Reading an antibody interface with a barrier-to-autointegration factor-like protein

A methionine on one of the target's helices sits among the aromatic rings of an antibody Fv, with acidic residues close by and a lysine and an arginine farther along. The target is a barrier-to-autointegration factor-like protein from Percomorphaceae. Every structure here is computed, and every effect on binding is an estimate that no experiment has checked.

Target sequence: MAGFLLFHRPSSQRGPSCSSRCFPGLSMSSTTQKHRDFVGEPMGDKSVTALSGIGATLGEKLRQQGFDKAYVVLGQFLLLKKDPEMFSEWLKDASGANGRQAAVCTQCLREWSDAFL

Starting design: VH: QVQLQQSGPRLVRPSQTLSLTCAISGDSMSKSYKRWSWIRQSPSRGLEWLGRTTVYYFIRNDYAVSVKSRITVNPDTSRNQFTLQLNSVTPEDTALYYCARRGHFSPFDVSDAFAYWGQGTLVTVSS VL: QSALTQPASVSGSPGQSITISCTGTSSDVENLIDVNWYQQHPDKAPKVLLYEDDERVSGVSSRFSGSKSGNTASLTISGLQAEDQADYHCSSRGSGRTIVFGGGTKLTVL

Co-folded model of the target and the binder:
């Protein structure tokens, strides 16, 4: 059944630029888009791999320890008082993340929590 | 400016305990998440990380496998210092001992790149 | 034996480029994570040059650069100068929340 495609969004007009304020030092990659996708809406029941900086390899390590959903990882972030160094160090220990992956994920959770909590 | 000042004996007999103290000025152990390490250096082994204490929300210590049965690192936040105790020393523990703290190079930096070092204490273990 | 292998010595002439390698040699370092590089002049504590594989510490000359490929990290010094003569050390994250160092490399400037 082919229906009409209705575009209910505003036309091509974009909101304000946030390149310098949203993603300091980030490359123009899928990681940047992944970050924007995550922080722009409630996380719901999203997989741990929806978190910016967490790909399949790190996600599997986290899943094996019971961190299979983004909200479980948020719980750990909150338990550590949203302290970026404590959370980043925990993430490196739990998943084998490097410093850049841990920093990206930490910023992702900080930005999400500032917007929605 | 962050400064690490070491103290402790320079000669220790075999089987005794090596004890060193690192006093911190220009920074506080209790006010932010920091990791405070002991590192030693010898011609035969090079640099060797021995262990650390992490203080802030709670105390956590981590030790190198080679010494974990003999080492204790103790924070003393009231005196703003931390200590190394290495039990049952042998001549192989003769080394230049440093205390060190990691740098803070970026907002989310958790690297263990040691930017601050004590002056070093050459400890000789011999009869 | 160090968990990270470095050449014992390297040499070069002023103006040349040299590279010092750091290779993981055990299960503790099978995936090099956050390699740091230090310069140590005689009778001084090490001074960190690079962190997180290739990030220069503020104030460190752009002549120093880092790279990593597979289980080997490299420090490159371009435009070699007499004051670059020193010992160079790498470090990486080891297993069990440990830190491991390489054995060190003596750089001689001829």
């Amino acid at each position: 059944m082919a229906g009409f495609l209705l575009f209910h969004r505003p036309s091509s007009q974009r909101g304000p630029s946030c390149s310098s304020r949203c993603f300091p030092g980030l490359s123009m990659s899928s990681t940047t888009q992944k970050h924007r996708d995550f922080v722009g809406e409630p996380m719901g029941d999203k997989s741990v791999t929806a978190l910016s900086g967490i790909g399949a390899t790190l996600g599997e390590k986290l899943r094996q320890q019971g961190f299979d959903k983004a909200y479980v990882v948020l719980g750990q972030f909150l338990l550590l008082k949203k302290d970026p160094e404590m959370f980043s160090e925990w993430l490196k220990d739990a998943s084998g993340a490097n410093g850049r992956q841990a920093a990206v994920c930490t910023q992702c959770l900080r930005e999400w929590s500032d917007a929605f909590l | 400016q962050v400064q690490l000042q070491q103290s402790g004996p320079r000669l220790v007999r075999p089987s005794q305990t090596l004890s060193l103290t690192c006093a911190i000025s220009g920074d506080s152990m209790s006010k932010s998440y920091k990791r405070w390490s002991w590192i030693r250096q010898s011609p035969s082994r090079g640099l060797e990380w021995l262990g650390r204490t992490t203080v802030y929300y709670f105390i956590r210590n981590d030790y190198a496998v080679s010494v974990k049965s003999r080492i204790t690192v103790n924070p003393d936040t009231s005196r703003n210092q931390f200590t190394l105790q290495l039990n049952s020393v042998t001549p192989e523990d003769t080394a230049l001992y440093y205390c060190a703290r990691r740098g803070h190079f970026s907002p989310f930096d958790v690297s263990d790149a040691f930017a601050y070092w004590g002056q070093g204490t050459l400890v000789t273990v011999s009869s | 034996q160090s968990a990270l292998t470095q050449p014992a010595s390297v040499s070069g002439s002023p103006g040349q480029s040299i590279t010092i390698s750091c290779t993981g040699t055990s299960s503790d370092v099978e995936n090099l994570i956050d390699v740091n590089w230090y310069q140590q002049h005689p009778d001084k504590a090490p001074k960190v040059l690079l962190y997180e594989d290739d990030e220069r510490v503020s104030g460190v000359s752009s002549r120093f650069s880092g790279s990593k490929s597979g289980n080997t990290a490299s420090l490159t010094i371009s435009g070699l100068q007499a004051e670059d003569q020193a010992d160079y050390h790498c470090s990486s994250r080891g297993s069990g929340r440990t830190i491991v160092f390489g054995g060190g490399t003596k750089l001689t400037v001829l």

Antibody residues carry the prefix VH or VL, and unprefixed residues belong to the target. Numbering runs sequentially along each chain. At the start, VH covers Glu85, Met86 and Glu89 and reaches the helix bearing Ala103, while VL mainly meets the stretch from Lys92 to Arg100. Each variant is made from, and compared with, the current lead, meaning the best design so far.

1. Q: What does VH Ser106→Arg do to the interaction with the target? A: It is predicted to tighten it, and this variant becomes the current lead. The serine, in CDR-H3, has no lasting contact, whereas arginine grazes Gly99, Arg100 and Ala103. Longer reach may help, though such light contacts explain little.

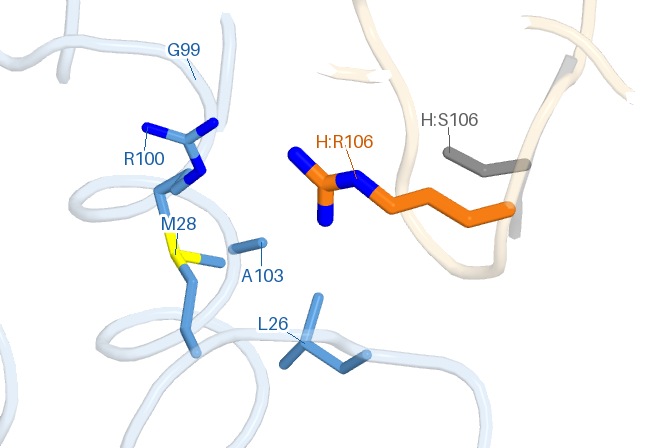
VH Ser106→Arg near Gly99, Arg100 and Ala103, with the old side chain gray, the new one orange and target residues blue. Only one of the repeated predictions is pictured each time, with dashes for its possible hydrogen bonds; the description keeps to bonds found in a majority of the models.

2. Q: Does VH Tyr33→Gln disrupt association with the target? A: Yes, modelled association weakens, so the tyrosine stays. Its ring, in CDR-H1, lies against Glu85 and Met86. Glutamine still touches Met86 and hydrogen-bonds to its backbone, but that apparently cannot replace the broad aromatic surface.

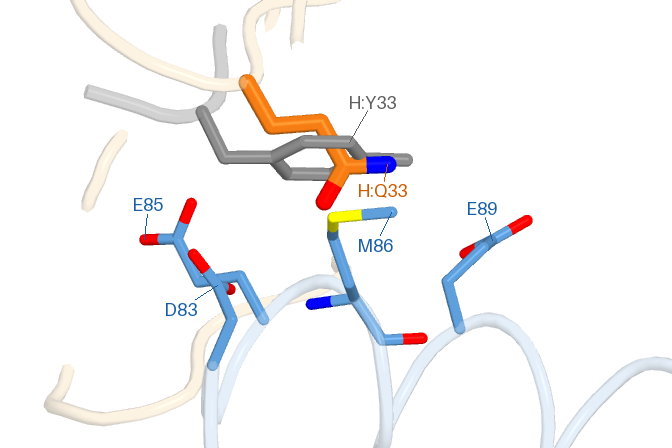
VH Tyr33→Gln with Asp83, Glu85, Met86 and Glu89.

3. Q: What should we predict for complex formation with VH Arg52→Met? A: It is predicted to be disfavoured, and the current lead stands. Either residue at this CDR-H2 position only brushes Glu89. Elsewhere, VH Asp112 gains a salt bridge to Lys92, while VL Arg93 and VL Arg97 lose packing against Lys92 and Asp93, respectively. The cost may be indirect, or may reflect losing a positive charge near an acidic surface.

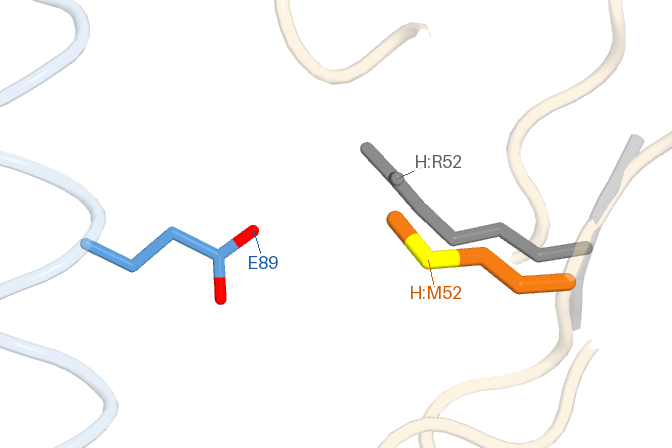
VH Arg52→Met beside Glu89.

4. Q: Does VH Arg35→Leu compromise recognition of the target? A: No, predicted recognition improves, and the replacement is carried forward. This CDR-H1 arginine packs against Glu89 and forms a salt bridge with it, whereas leucine hardly reaches it. However, VH Arg102 switches its salt bridge from Glu85 to Glu89, and hydrogen bonds involving the backbone now link VH Tyr57 to Leu79 and VH Val110 to Lys92. The smaller residue plausibly lets its neighbours settle better.

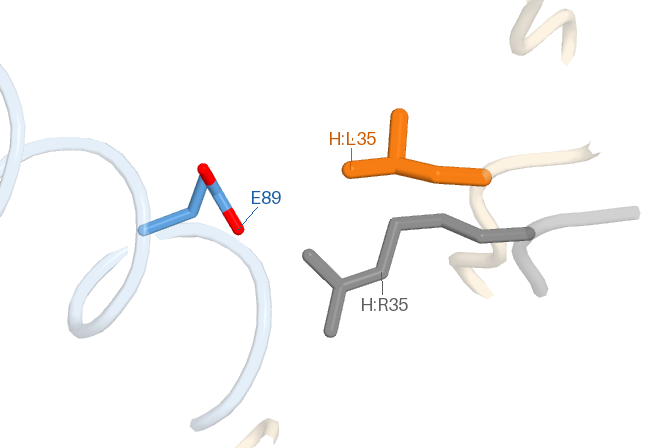
VH Arg35→Leu beside Glu89.

5. Q: If the current lead acquires VH Phe108→Val, which way does binding move? A: Probably nowhere; computed binding stays about level, and the replacement is not kept. The CDR-H3 phenylalanine covers a patch including Pro84, Ala103, Thr106, Gln107 and Arg110, of which valine retains only Ala103. The pose shifts and VH Asp112 gains a salt bridge to Lys92, which may compensate.

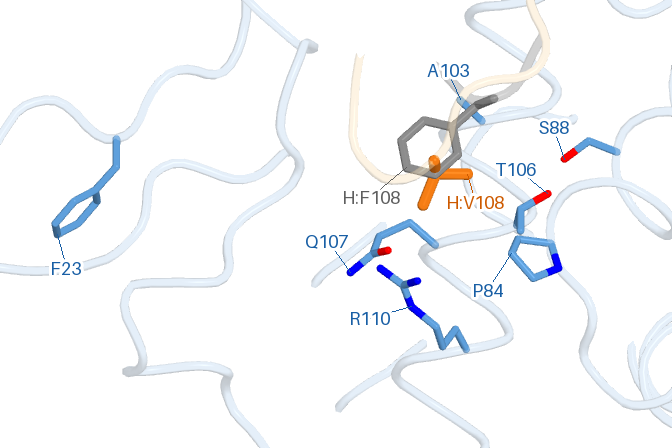
VH Phe108→Val with Pro84, Ala103, Thr106, Gln107 and Arg110.

6. Q: What does VH Ser111→Trp do to the interaction? A: It loosens the modelled interaction, so serine remains. Neither residue at this CDR-H3 position holds a contact with the target. The antibody repositions, however, and VH Phe108 leaves Ala103, although VH Leu35 and VL Glu52 gain contacts. The bulky indole may disturb the loop's shape.

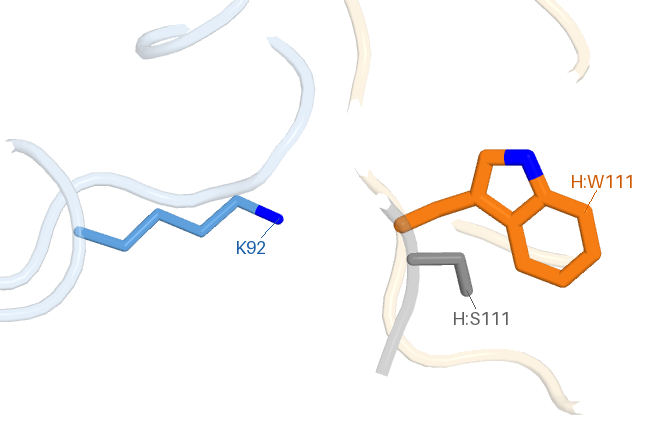
VH Ser111→Trp with Lys92.

7. Q: Do VH Ser32→Gly and VH Asp109→Ser together disrupt association? A: No, association is predicted to be greatly promoted, and both enter the current lead. VH position 32, in CDR-H1, has no stable contact before or after. In CDR-H3, the aspartate's salt bridge with Lys92 gives way to a serine that hydrogen-bonds to the Gly99 backbone and rests on Ala103. As the pose shifts, VH Phe58 meets Met86 and VH Arg106 meets Arg100. A small polar residue may fit more closely, and glycine may relax its loop, but their contributions cannot be separated.

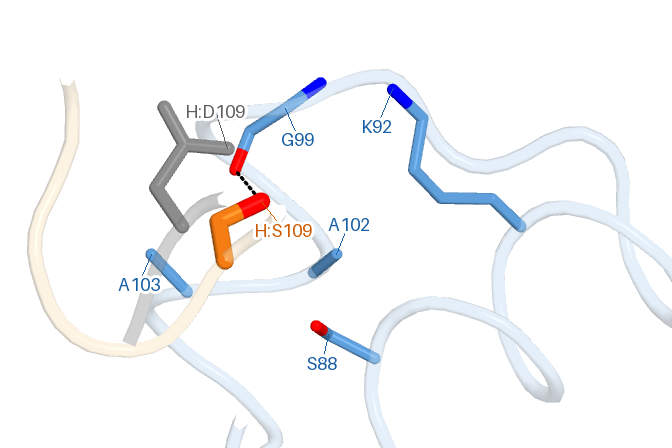
VH Asp109→Ser with Lys92, Gly99 and Ala103.

8. Q: How should complex formation respond to VH Arg106→Thr? A: It is predicted to be strongly disfavoured, so arginine stays. By now the arginine lies along Arg100 and Ala103, despite the like charge of Arg100. Threonine merely grazes Arg21, and both the VH Ser109 hydrogen bond and the salt bridge from VL Asp34 to Lys92 disappear. As with serine here, a short side chain seems unable to span the gap.

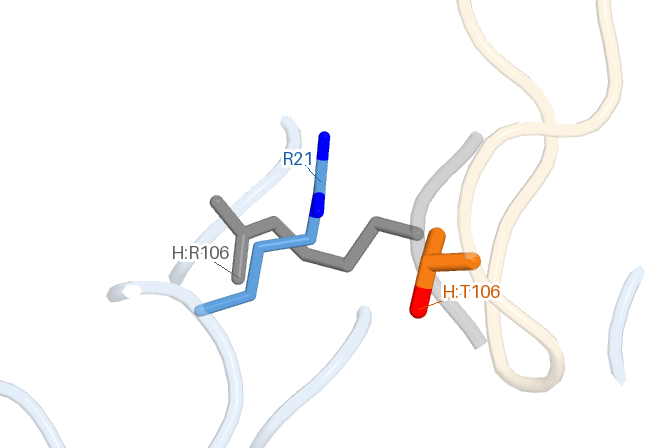
VH Arg106→Thr near Arg21, with the old binder laid onto the new pose.

9. Q: Do VH Tyr33→Asn and VH Tyr57→His compromise recognition? A: Yes, predicted recognition suffers, and neither is kept. In the current lead, VH Tyr33 contacts Glu85, Met86 and Glu89 and hydrogen-bonds to the last; asparagine just skims Glu85. VH Tyr57, in CDR-H2, bonds to the Leu79 backbone and leans on Lys81 and Met86; histidine keeps none of this. Either loss could be responsible.

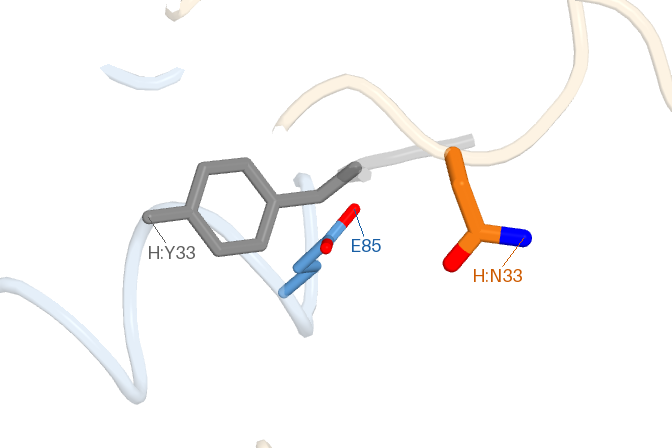
VH Tyr33→Asn near Glu85, with the old binder laid onto the new pose.

10. Q: Suppose the current lead acquires VH Tyr33→Asn and VH Tyr56→Met: where does binding go? A: Steeply downward, by prediction, and the pair is set aside. Asparagine again makes only glancing contacts. Methionine, in CDR-H2, preserves the tyrosine's contact with Met86 and adds Leu80, but VH Tyr57 and VH Phe58 both leave Met86. The aromatic cluster appears to come apart, though neither replacement can be blamed alone.

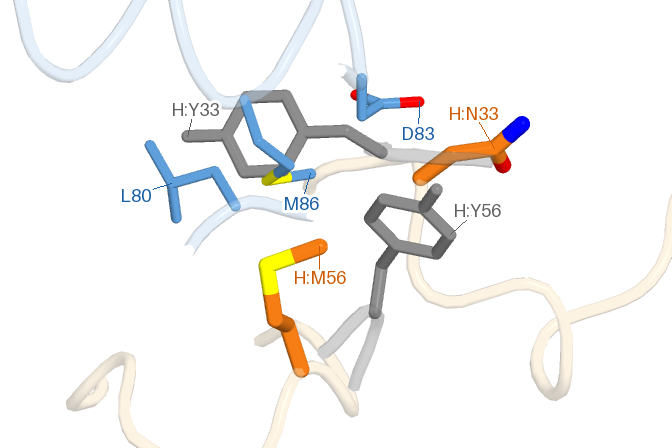
VH Tyr33→Asn and VH Tyr56→Met with Leu80, Asp83 and Met86, the old binder overlaid on the new pose.

11. Q: What does VL Glu52→Leu do to the interaction? A: It is predicted to loosen it greatly, so glutamate stays. Both residues at this CDR-L2 position touch Gly99, and leucine adds a backbone hydrogen bond to Arg100. Yet VH Arg106 loses its packing on Arg100 and Ala103, and VH Tyr33 its bond to Glu89. Perhaps the glutamate's negative charge helps the two arginines lie together.

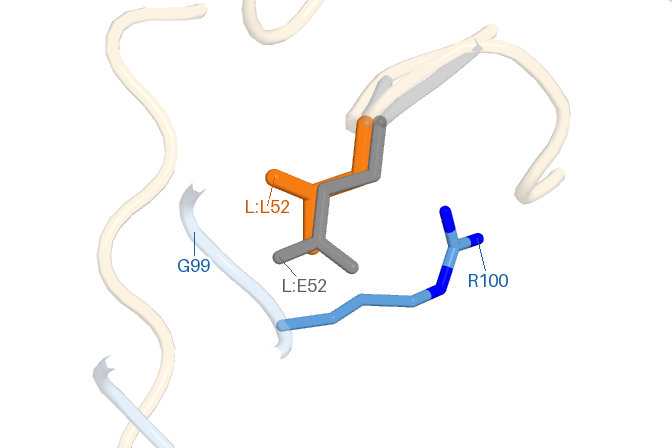
VL Glu52→Leu with Gly99 and Arg100, the old binder overlaid on the new pose.

12. Q: Does VH Arg102→His disrupt association? A: Yes, modelled association is severely disrupted, and arginine is retained. This CDR-H3 arginine forms a salt bridge with Glu89, while the shorter, mostly neutral histidine finds no steady partner. Hydrogen bonds from VH Tyr33, VH His104 and VH Ser109 also vanish, suggesting that the bridge organises its surroundings.

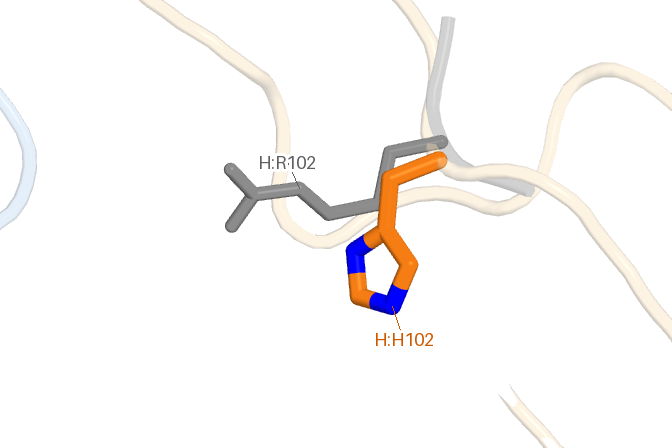
VH Arg102→His, with the old binder laid onto the new pose and no target residue near enough to draw.

13. Q: What should we predict for complex formation with VH Ser109→Phe? A: It is expected to be strongly disfavoured, so serine stays. Phenylalanine lies against Gly99 and Arg100 but has no hydroxyl to bond to the Gly99 backbone. VH Arg106 also loses its hold on Arg100 and Ala103, plausibly because the ring crowds it out.

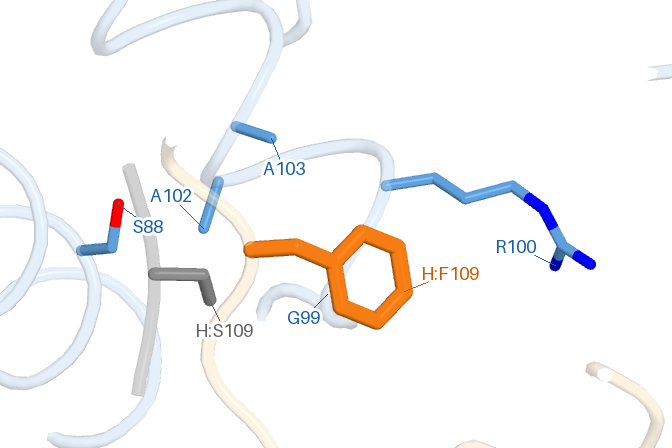
VH Ser109→Phe with Gly99, Arg100 and Ala103.

14. Q: Does VH Tyr33→Phe compromise recognition? A: Yes, computed recognition declines, and the current lead stands. The ring still meets Glu85 and Met86, but the hydrogen bond to Glu89 is gone, and VH Tyr57 slips off Lys81 and Met86. Since only the hydroxyl is removed, this position seems to need it as well as the ring.

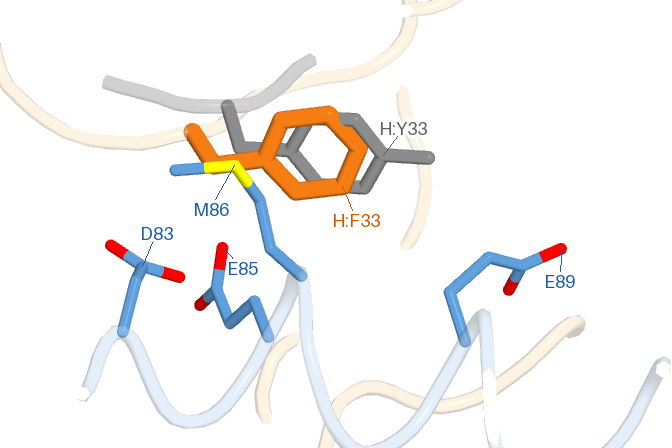
VH Tyr33→Phe with Asp83, Glu85, Met86 and Glu89.

15. Q: If the current lead acquires VL Glu52→Trp, which way does binding move? A: Downward, the prediction says, so glutamate remains. Tryptophan extends the contact from Gly99 to Arg100 and Ala103 and adds a backbone hydrogen bond to Arg100. However, the pose shifts, separating VH Arg106 from Arg100 and VH Phe58 from Met86. As with leucine, lost charge may be the cost, perhaps softened here by the extra packing.

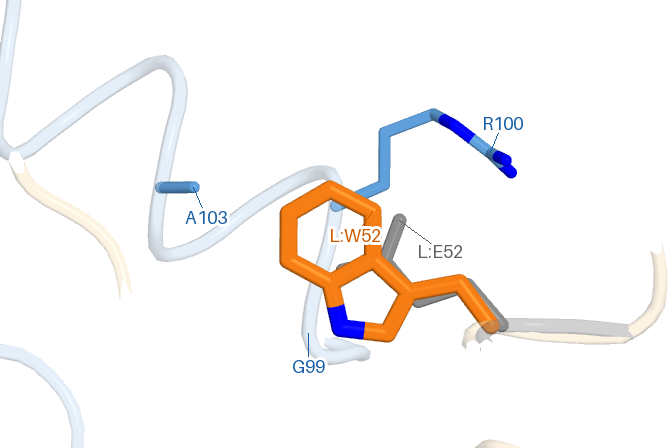
VL Glu52→Trp with Gly99, Arg100 and Ala103, the old binder overlaid on the new pose.

16. Q: What does VH Phe108→Leu do to the interaction? A: Nothing notable; the predicted interaction holds, and phenylalanine is kept. Leucine preserves the packing on Ala103, Thr106 and Gln107 and also reaches Pro84 and Arg110. Taken with valine, this suggests that an aromatic ring is optional here.

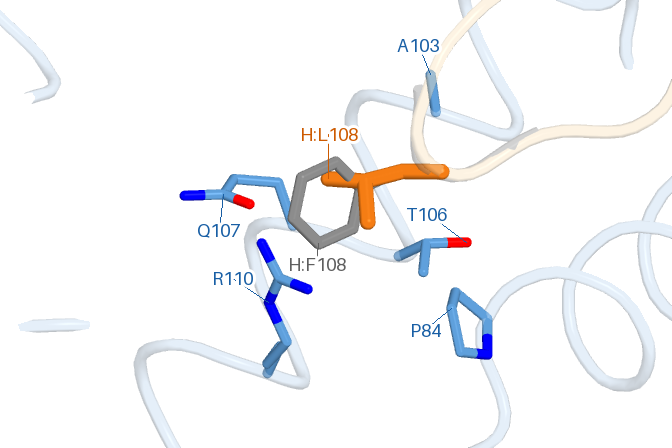
VH Phe108→Leu with Pro84, Ala103, Thr106, Gln107 and Arg110.

The best design overall is variant 7, which carries VH Ser32→Gly, VH Arg35→Leu, VH Ser106→Arg and VH Asp109→Ser. It is predicted to bind far better than the start, and its interface is modelled with confidence.

Final design: VH: QVQLQQSGPRLVRPSQTLSLTCAISGDSMSKGYKLWSWIRQSPSRGLEWLGRTTVYYFIRNDYAVSVKSRITVNPDTSRNQFTLQLNSVTPEDTALYYCARRGHFRPFSVSDAFAYWGQGTLVTVSS VL: QSALTQPASVSGSPGQSITISCTGTSSDVENLIDVNWYQQHPDKAPKVLLYEDDERVSGVSSRFSGSKSGNTASLTISGLQAEDQADYHCSSRGSGRTIVFGGGTKLTVL

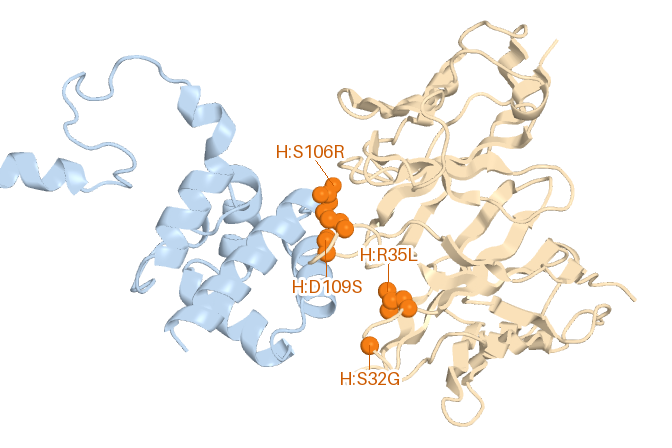
The final complex, with the target pale blue, the binder pale orange and side chains that differ from the start as orange spheres.

What, then, does this target want? Along its acidic helix, the predictions favour tyrosine at VH 33 and arginine at VH 102, both engaging Glu89, with leucine preferred over another arginine at VH 35. Met86 is cradled by VH Tyr33, VH Tyr56, VH Tyr57 and VH Phe58, though only the first is varied on its own.

Around Gly99, Arg100 and Ala103, the predictions favour a long arginine at VH 106, a small hydrogen-bond donor at VH 109 (introduced together with glycine at VH 32) and glutamate at VL 52. VH 108 accepts hydrophobic side chains of several sizes. The models argue against bulky rings at VH 109 and VH 111, hydrophobic residues at VL 52, and methionine in place of VH Arg52. A new local contact is worth judging alongside whatever it displaces elsewhere.